Client: The target is a bacterial GAF domain-containing protein: MATSAFSALMNVSQLLLEKGFEPGNVTSALGQVGAALDVDRVYIFENSTAPDGKLLCSQRYEWTAASASAQQDNPELRDVPYDEVMPSWVEPLSSGRVLKGAPRDFPSPARELLESQDIRSLLVCPIMLCGEWWGFVGFDDCRTERTWPGEESHVLQALSNALAGSLRHARLRNTLNSVQTQLRGIIERCAATTS

The starting nanobody, numbered sequentially rather than by an antibody scheme, is: EVQLVESGGGVVQPGRSLRLSCAASGFHFRIYSLHWVRQAPGKGLEWIGNINRHGETDYNPSLKSLVTISRDDSTNTLYLQMNSLRAEDTAIYYCARGKFFGRPSRGVEGLDYWGKGTLVTVSS

Folding the sequences together gives this model.
């Protein structure tokens, strides 16, 4: 467990560092860690805010073991309102804390959400980007009420940190490219006016 | 307790239109997907379509041009608009609720609560 999970985490960290936060790379990273821990699903949700200020989350990435039901492209997992579905998740995740348990450990209607996904146990870690709560990454066990020993919690936290680093790098790269494009345009306009 | 009550059925002439309603109570209507299903005399259940909590619809391809599903979350009511009705549209029409945040599918699998139905008879 520890050696295989550690090796997977090392590989995933290098993959995300070298190849960036692209859908194929992200899904591969989730799959390597998921397989090493023998979980049934690994997923990433991204937070957003509705025009009225309501806090939402949407599933952006998923890896599913061959024996489990995929939830990728389930429209019910788009723009999920925290306050109507899982209000008890906001305070701990926004504070950087991990959530874990079986569906019975969560109040309704979050309990029903987890049951509808065939979840017997889950472990969820926030993805913190520059001190702000960007979203979360999670493991599902659909076969047993797994207790998630501290080692496994640390693997998910490390995966969350690697994802956050890759997200930050992608954001900075995009900003740099935008600035370079704007600067090139200014230089070209200035050259045209002096010629 | 979850209740779904259909209304608006009756006898209607071929070529006419009809709007069915489904009044929901006993659950948080706004966050569930909702479905219409029908059963013609002597036949099995035929899924008509659904509408999710975002208001997005999906229809049985054979009925898509004839039906429109809508919902009003302020009154907890689901609607089925049927146009250009034919004798073959004679059936008992049911509204049904999808499992909480369940993966949508084209069919009756995953529908956890059903109304008692309303009869629509298309005849001259």
């Amino acid at each position: 467990m520890a050696t295989s999970a550690f090796s997977a985490l090392m590989n995933v960290s290098q993959l995300l560092l070298e190849k960036g936060f692209e859908p194929g790379n992200v899904t591969s990273a989730l799959g390597q860690v998921g397989a090493a821990l023998d979980v049934d699903r690994v997923y990433i949700f991204e937070n957003s805010t509705a025009p009225d200020g309501k806090l939402l989350c949407s599933q952006r990435y998923e890896w599913t073991a061959a024996s489990a039901s995929a939830q990728q492209d389930n429209p019910e997992l788009r723009d999920v309102p925290y306050d109507e579905v899982m209000p008890s998740w906001v305070e701990p995740l926004s504070s950087g804390r991990v959530l874990k348990g079986a569906p019975r450990d969560f109040p309704s209607p979050a309990r029903e959400l987890l049951e509808s996904q065939d979840i017997r146990s889950l472990l969820v870690c926030p993805i913190m980007l520059c001190g702000e709560w960007w979203g979360f990454v999670g493991f599902d066990d659909c076969r047993t009420e797994r207790t998630w020993p501290g080692e496994e919690s640390h693997v998910l936290q490390a995966l969350s940190n690697a994802l956050a680093g890759s997200l930050r790098h992608a954001r900075l790269r995009n900003t740099l490219n935008s600035v370079q494009t704007q600067l090139r345009g200014i230089i070209e306009r200035c050259a045209a006016t002096t010629s | 307790e979850v209740q779904l009550v259909e209304s608006g059925g009756g006898v209607v002439q071929p070529g006419r239109s009809l709007r069915l309603s489904c009044a929901a109570s006993g659950f948080h209507f706004r966050i569930y997907s909702l479905h219409w299903v029908r059963q013609a005399p002597g036949k099995g259940l035929e899924w008509i379509g659904n509408i999710n909590r975002h208001g997005e619809t999906d229809y049985n391809p054979s009925l898509k041009s004839l039906v429109t599903i809508s919902r009003d979350d302020s009154t907890n009511t689901l609607y089925l608009q049927m146009n250009s009705l034919r004798a073959e549209d004679t059936a008992i029409y049911y509204c049904a609720r999808g499992k909480f945040f369940g993966r949508p599918s084209r069919g009756v699998e995953g529908l956890d609560y059903w109304g008692k139905g309303t009869l629509v008879t298309v005849s001259s």

Consultant: Every structure and binding outcome here comes from computational prediction, not measurement.

Client: Should R53N with P104S be avoided in the binder?

Consultant: Yes, predicted binding drops sharply, so the starting design stays. In CDR2, Arg53 forms a salt bridge with target Glu76 and hydrogen bonds to the target backbone at Glu76, Arg78 and Asp79. In CDR3, Pro104 rests against target Pro75. The variant cannot be placed reliably on the target. A short, neutral asparagine probably cannot replace arginine's network, but either mutation could be responsible.

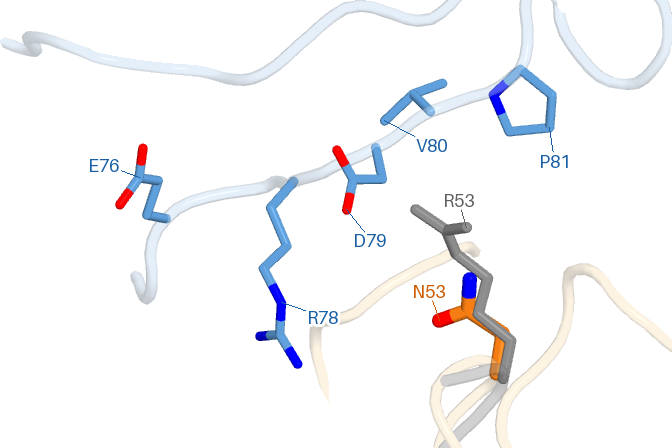
R53N is shown with the old side chain gray, the new one orange, and target Glu76, Arg78, Asp79, Val80 and Pro81 blue. Throughout, dashed lines are the polar contacts of just the one model drawn; the text counts only contacts that most of the models share.

Client: Is F101M with R103K a gain, a loss or neutral for binding?

Consultant: A predicted gain, and both are carried forward. Like phenylalanine, Met101 nestles against target Glu76, Val80, Val85 and Leu113, a largely hydrophobic patch. Its backbone keeps a hydrogen bond to target Asn74 but loses one to Gln117. Lys103 gives up arginine's bonds to the target backbone at Ala70, Gln71 and Gln72, and lies along Asp73 and Asn74. Binder Arg53 also gains packing against target Glu76. Neither mutation can take the credit alone.

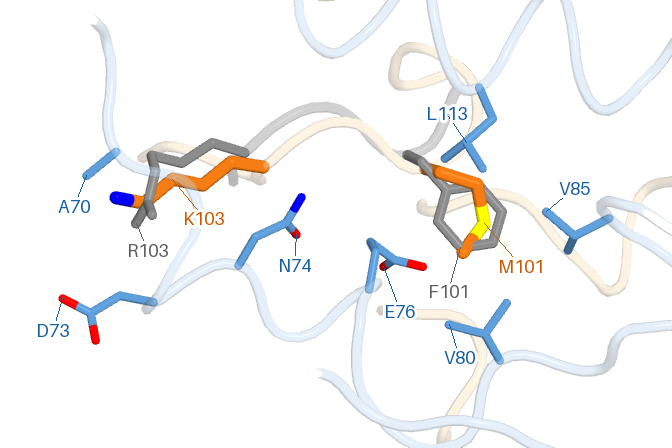
F101M and R103K are shown with target residues including Asp73, Asn74, Val80, Val85 and Leu113.

Client: Would you rate R30K positive, negative or null for affinity?

Consultant: Negative, by the prediction, so Arg30 stays. Both side chains at this CDR1 position form a salt bridge with target Glu84 and sit near the like charge of target Lys54. These contacts do not explain the drop.

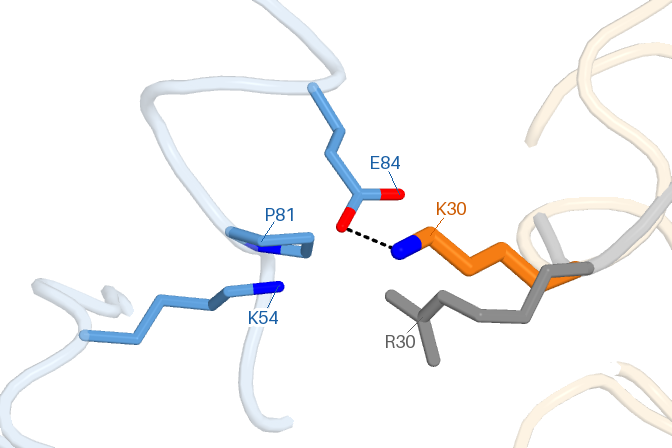
R30K is shown with target Lys54, Pro81 and Glu84.

Client: Which binds more strongly, N52Y or the best design so far?

Consultant: The best design so far is predicted to be far stronger, and it stays. Asn52 in CDR2 only grazes target Pro75 and Glu76, whereas tyrosine presses against both. The bulky ring may disturb how the neighbouring binder residues meet this target loop.

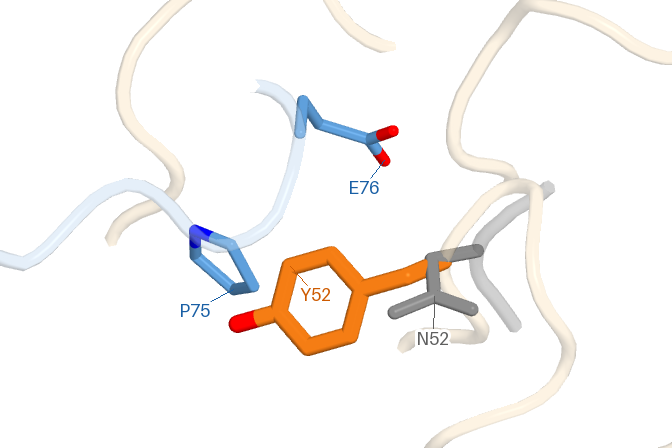
N52Y is shown with target Pro75 and Glu76.

Client: Should I steer clear of H28P with K99I?

Consultant: Not necessarily; the pair is modelled as neutral and is not adopted. Proline in CDR1 removes His28's hydrogen bond to target Glu84. In CDR3, Ile99 settles against target Ser116, which lysine only brushes. The effects may cancel, or both may be small.

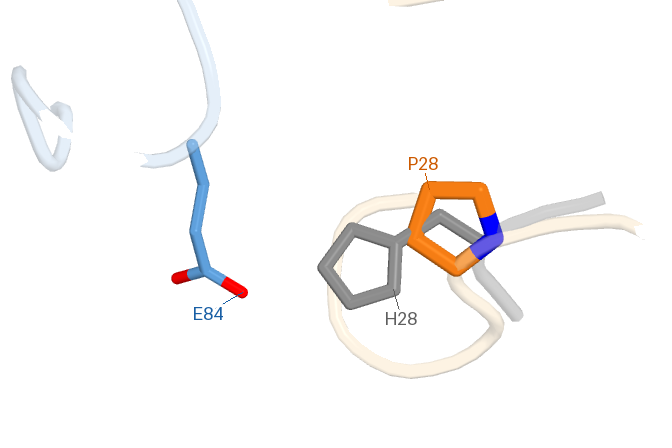
H28P is shown with target Glu84.

Client: How would you label G102K: gain, loss or neutral?

Consultant: A gain in computed binding, making this the best design so far. Gly102 in CDR3 has only glancing contact with target Asn74, Glu76 and Ser116. Lysine reaches the backbone of Ser116 with a hydrogen bond, and binder Met101 regains its backbone bond to target Gln117. These bonds may help, as may a positive charge near a generally acidic site.

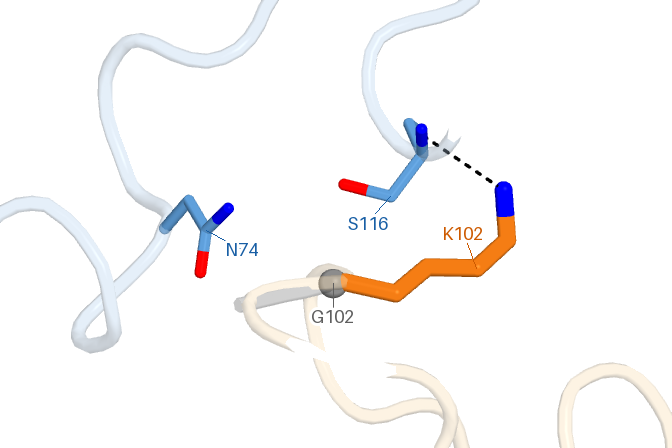
G102K is shown with target Asn74 and Ser116.

Client: Is M101F positive, negative or null for affinity?

Consultant: Null is the prediction, so Met101 remains. Both residues contact target Glu76, Val80, Val85 and Leu113, with backbone bonds to Asn74 and Gln117. Binder Lys103 adds a bond to the backbone of target Ala70. The patch seems to accept either large hydrophobic side chain. That hints that R103K drove the earlier paired gain, although position 102 has changed since.

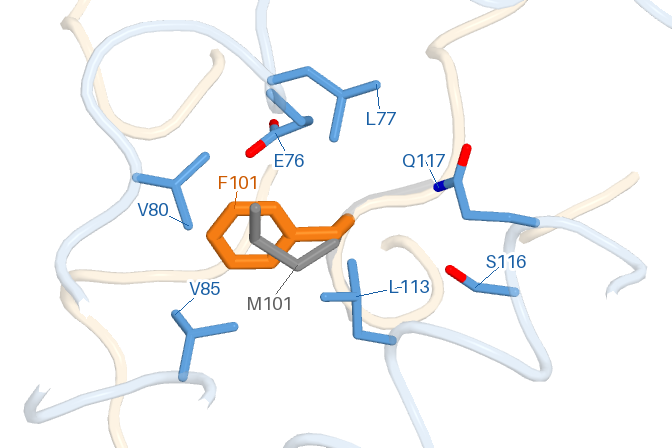
M101F is shown with target residues including Glu76, Val80, Val85 and Leu113.

Client: How does M101Q rank against the best design so far?

Consultant: Far weaker in predicted binding, so it is dropped. Glutamine keeps contact with target Glu76 and Leu113 and the backbone bond to Asn74, but loses Val80, Val85 and the bond to Gln117. It is about methionine's size, so the likely problem is a polar amide facing hydrophobic valines.

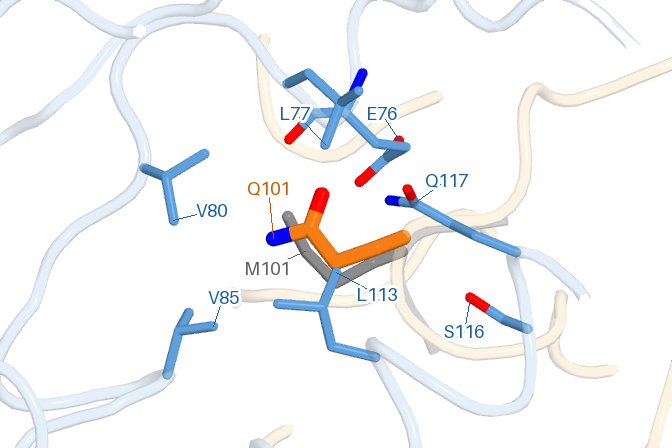
M101Q is shown with target residues including Val80, Val85, Leu113 and Gln117.

Client: Should M101T be avoided?

Consultant: Yes, modelled binding falls steeply, and methionine stays. Threonine adds a hydrogen bond to target Ser116 and retains Leu113 and the backbone bond to Asn74, but loses Glu76, Val80, Val85 and Gln117. It appears too short and polar to cover the patch, and the new bond does not compensate.

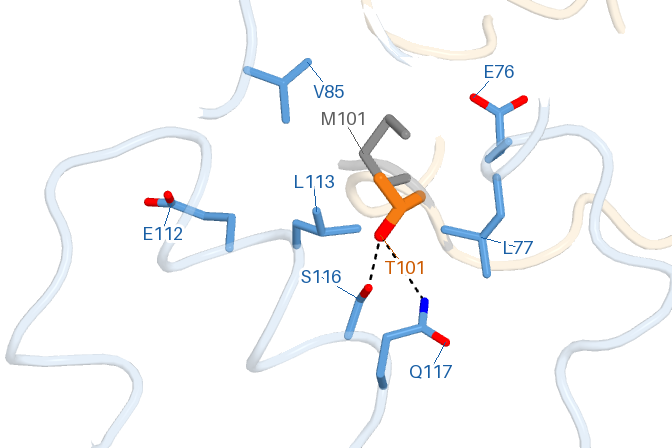
M101T is shown with target residues including Glu76, Val85, Leu113 and Ser116.

Client: Do R30H, I31L and D58E together make a gain, a loss or no difference?

Consultant: A predicted gain, and all three are carried forward. His30 replaces the salt bridge to target Glu84 with a hydrogen bond and packing, and removes the like-charge pairing with target Lys54. Leu31 leans on Glu84 as isoleucine does, while position 58 in CDR2 has no lasting target contact either way.

Elsewhere, binder His28 lets go of target Glu84, binder Asn52 closes onto target Pro75, and binder Lys103 gains a backbone bond to target Asn74. Relief of charge repulsion is a plausible reason, but no variant separates these mutations.

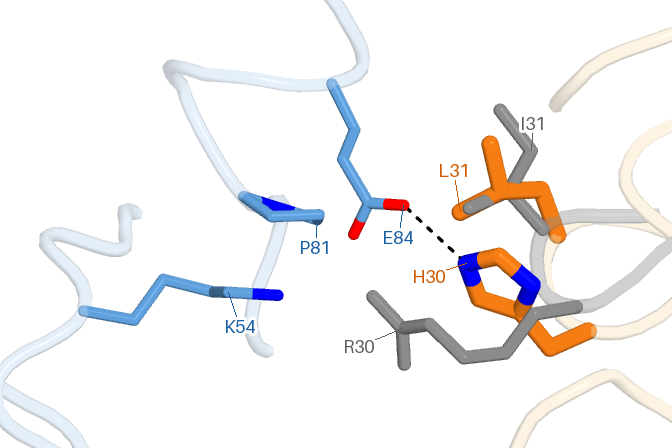
I31L and R30H are shown with target Lys54, Pro81 and Glu84.

Client: How would you rate K99I with V108T for affinity?

Consultant: Null, going by the prediction, and neither CDR3 mutation is kept. Lys99 has no stable target contact here, Ile99 only skims target Ser116, and position 108 has no stable contact in either form. Binder Lys103 gains a salt bridge with target Asp73, while binder Lys102 loses its bond to Ser116, so that bond seems replaceable.

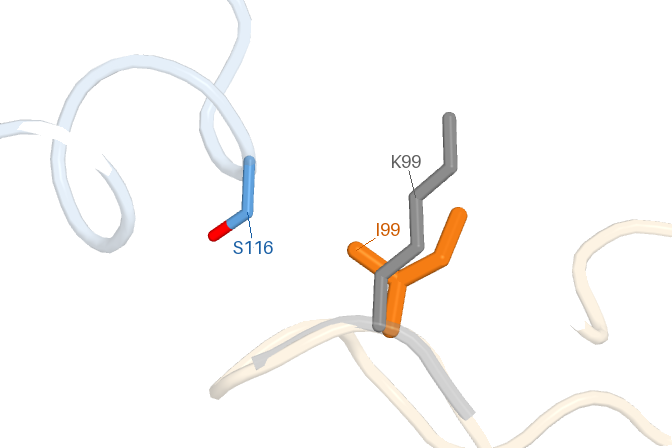
K99I is shown with target Ser116.

Client: Which is stronger, the variant with N52T, R53I and E56F or the best design so far?

Consultant: The best design so far, by a wide predicted margin, so it stands. There, binder Asn52 touches target Pro75, binder Arg53 holds target Glu76 and the nearby backbone, and binder Glu56 forms a salt bridge with target Arg78. The variant has no trustworthy bound arrangement from which to read contacts. Swapping two complementary charges for hydrophobic groups probably suits this charged loop poorly, though each mutation's share is unknown.

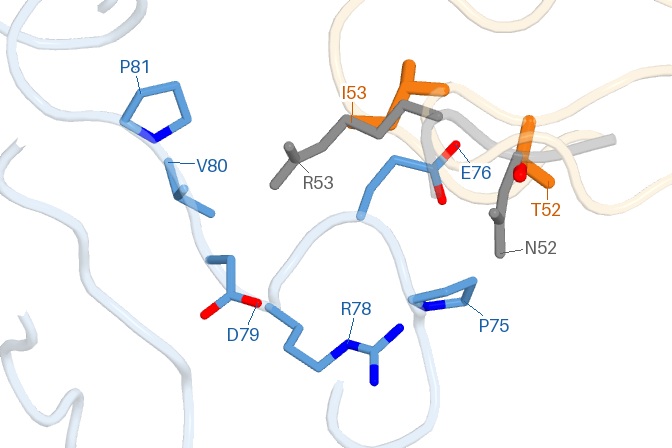
R53I and N52T are shown with target residues including Pro75, Glu76, Arg78 and Asp79.

Client: Should E56M on its own be avoided?

Consultant: Yes, binding is expected to drop, so Glu56 stays. Uncharged methionine loses the salt bridge with target Arg78 and finds no consistent contact instead. Binder His54 also stops packing against Arg78, as does binder Leu31 against target Glu84. This suggests that the charge pair helps seat CDR2.

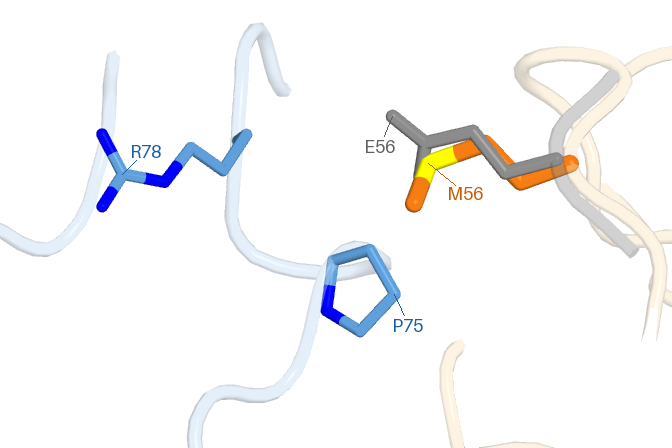
E56M is shown with target Pro75 and Arg78.

Client: Would you label S33A with V108T a gain, a loss or neutral?

Consultant: Neutral for predicted binding, and neither is adopted. Serine and alanine at CDR1 position 33 both just brush target Glu76, and position 108 again forms no persistent contact. Both mutations seem too peripheral to matter much.

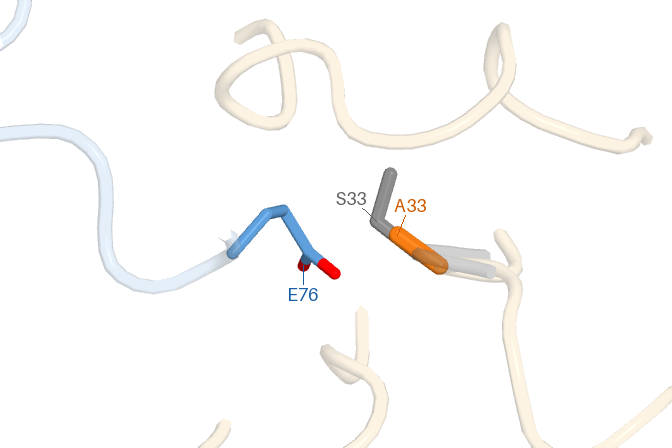
S33A is shown with target Glu76.

Client: Are L31W, F100G and M101I together positive, negative or null for affinity?

Consultant: Strongly negative in the prediction, so none is kept. Before the change, binder Leu31 contacts target Glu84. Binder Phe100 covers target Val85, Pro109, Glu112 and Leu113 and makes a backbone bond to Ser116, while binder Met101 lies against target Glu76, Val80 and Leu113. Afterwards, no dependable complex emerges. Glycine removes the ring and may loosen CDR3, tryptophan adds bulk, and isoleucine branches near the backbone; any of these could contribute.

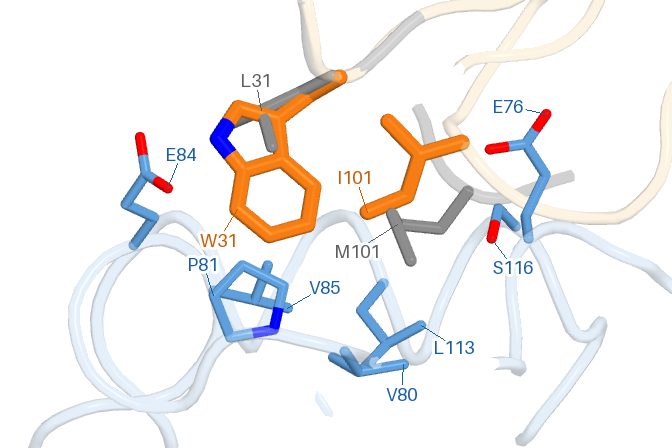
M101I and L31W are shown with the variant laid onto the earlier design's pose, near target residues including Val80, Glu84, Val85 and Leu113.

Client: Which design is best overall?

Consultant: The one carrying R30H, I31L, D58E, F101M, G102K and R103K. It is predicted to bind far better than the start, with a confidently modelled interface. Its sequence is: EVQLVESGGGVVQPGRSLRLSCAASGFHFHLYSLHWVRQAPGKGLEWIGNINRHGETEYNPSLKSLVTISRDDSTNTLYLQMNSLRAEDTAIYYCARGKFMKKPSRGVEGLDYWGKGTLVTVSS

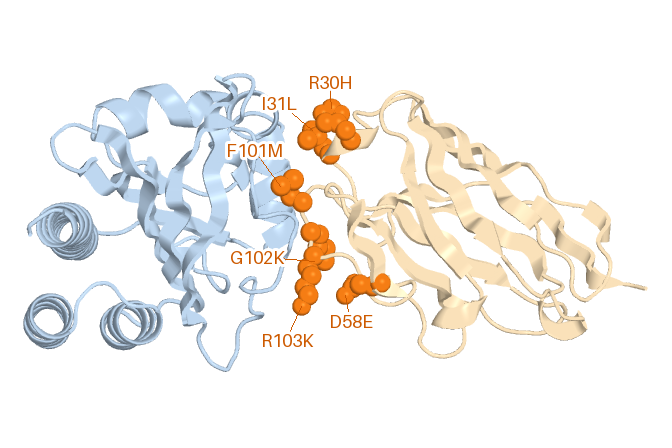
The whole final complex is shown with the target pale blue, the binder pale orange, and side chains that differ from the start as orange spheres.

Client: What does this target want from a binder?

Consultant: The predictions favor large hydrophobic side chains in CDR3, with Phe100 and either methionine or phenylalanine at 101 covering the target patch around Val80, Val85 and Leu113. Beside them, they favor Lys102 near target Ser116, and the best design lays Lys103 and Pro104 along the target loop from Asp73 to Glu76.

In CDR2 they favor complementary charges, pairing binder Arg53 with target Glu76 and binder Glu56 with target Arg78, while Arg53 and His54 hydrogen-bond to the target backbone. In CDR1, His30 and Leu31 meet target Glu84, though they are supported only as part of a combined change.

They disfavor polar glutamine or threonine at binder position 101, bulky tyrosine at 52, lysine at 30 and loss of the acid at 56. Combinations that remove binder Arg53 or Phe100 also fare very poorly, so the predictions favor keeping both.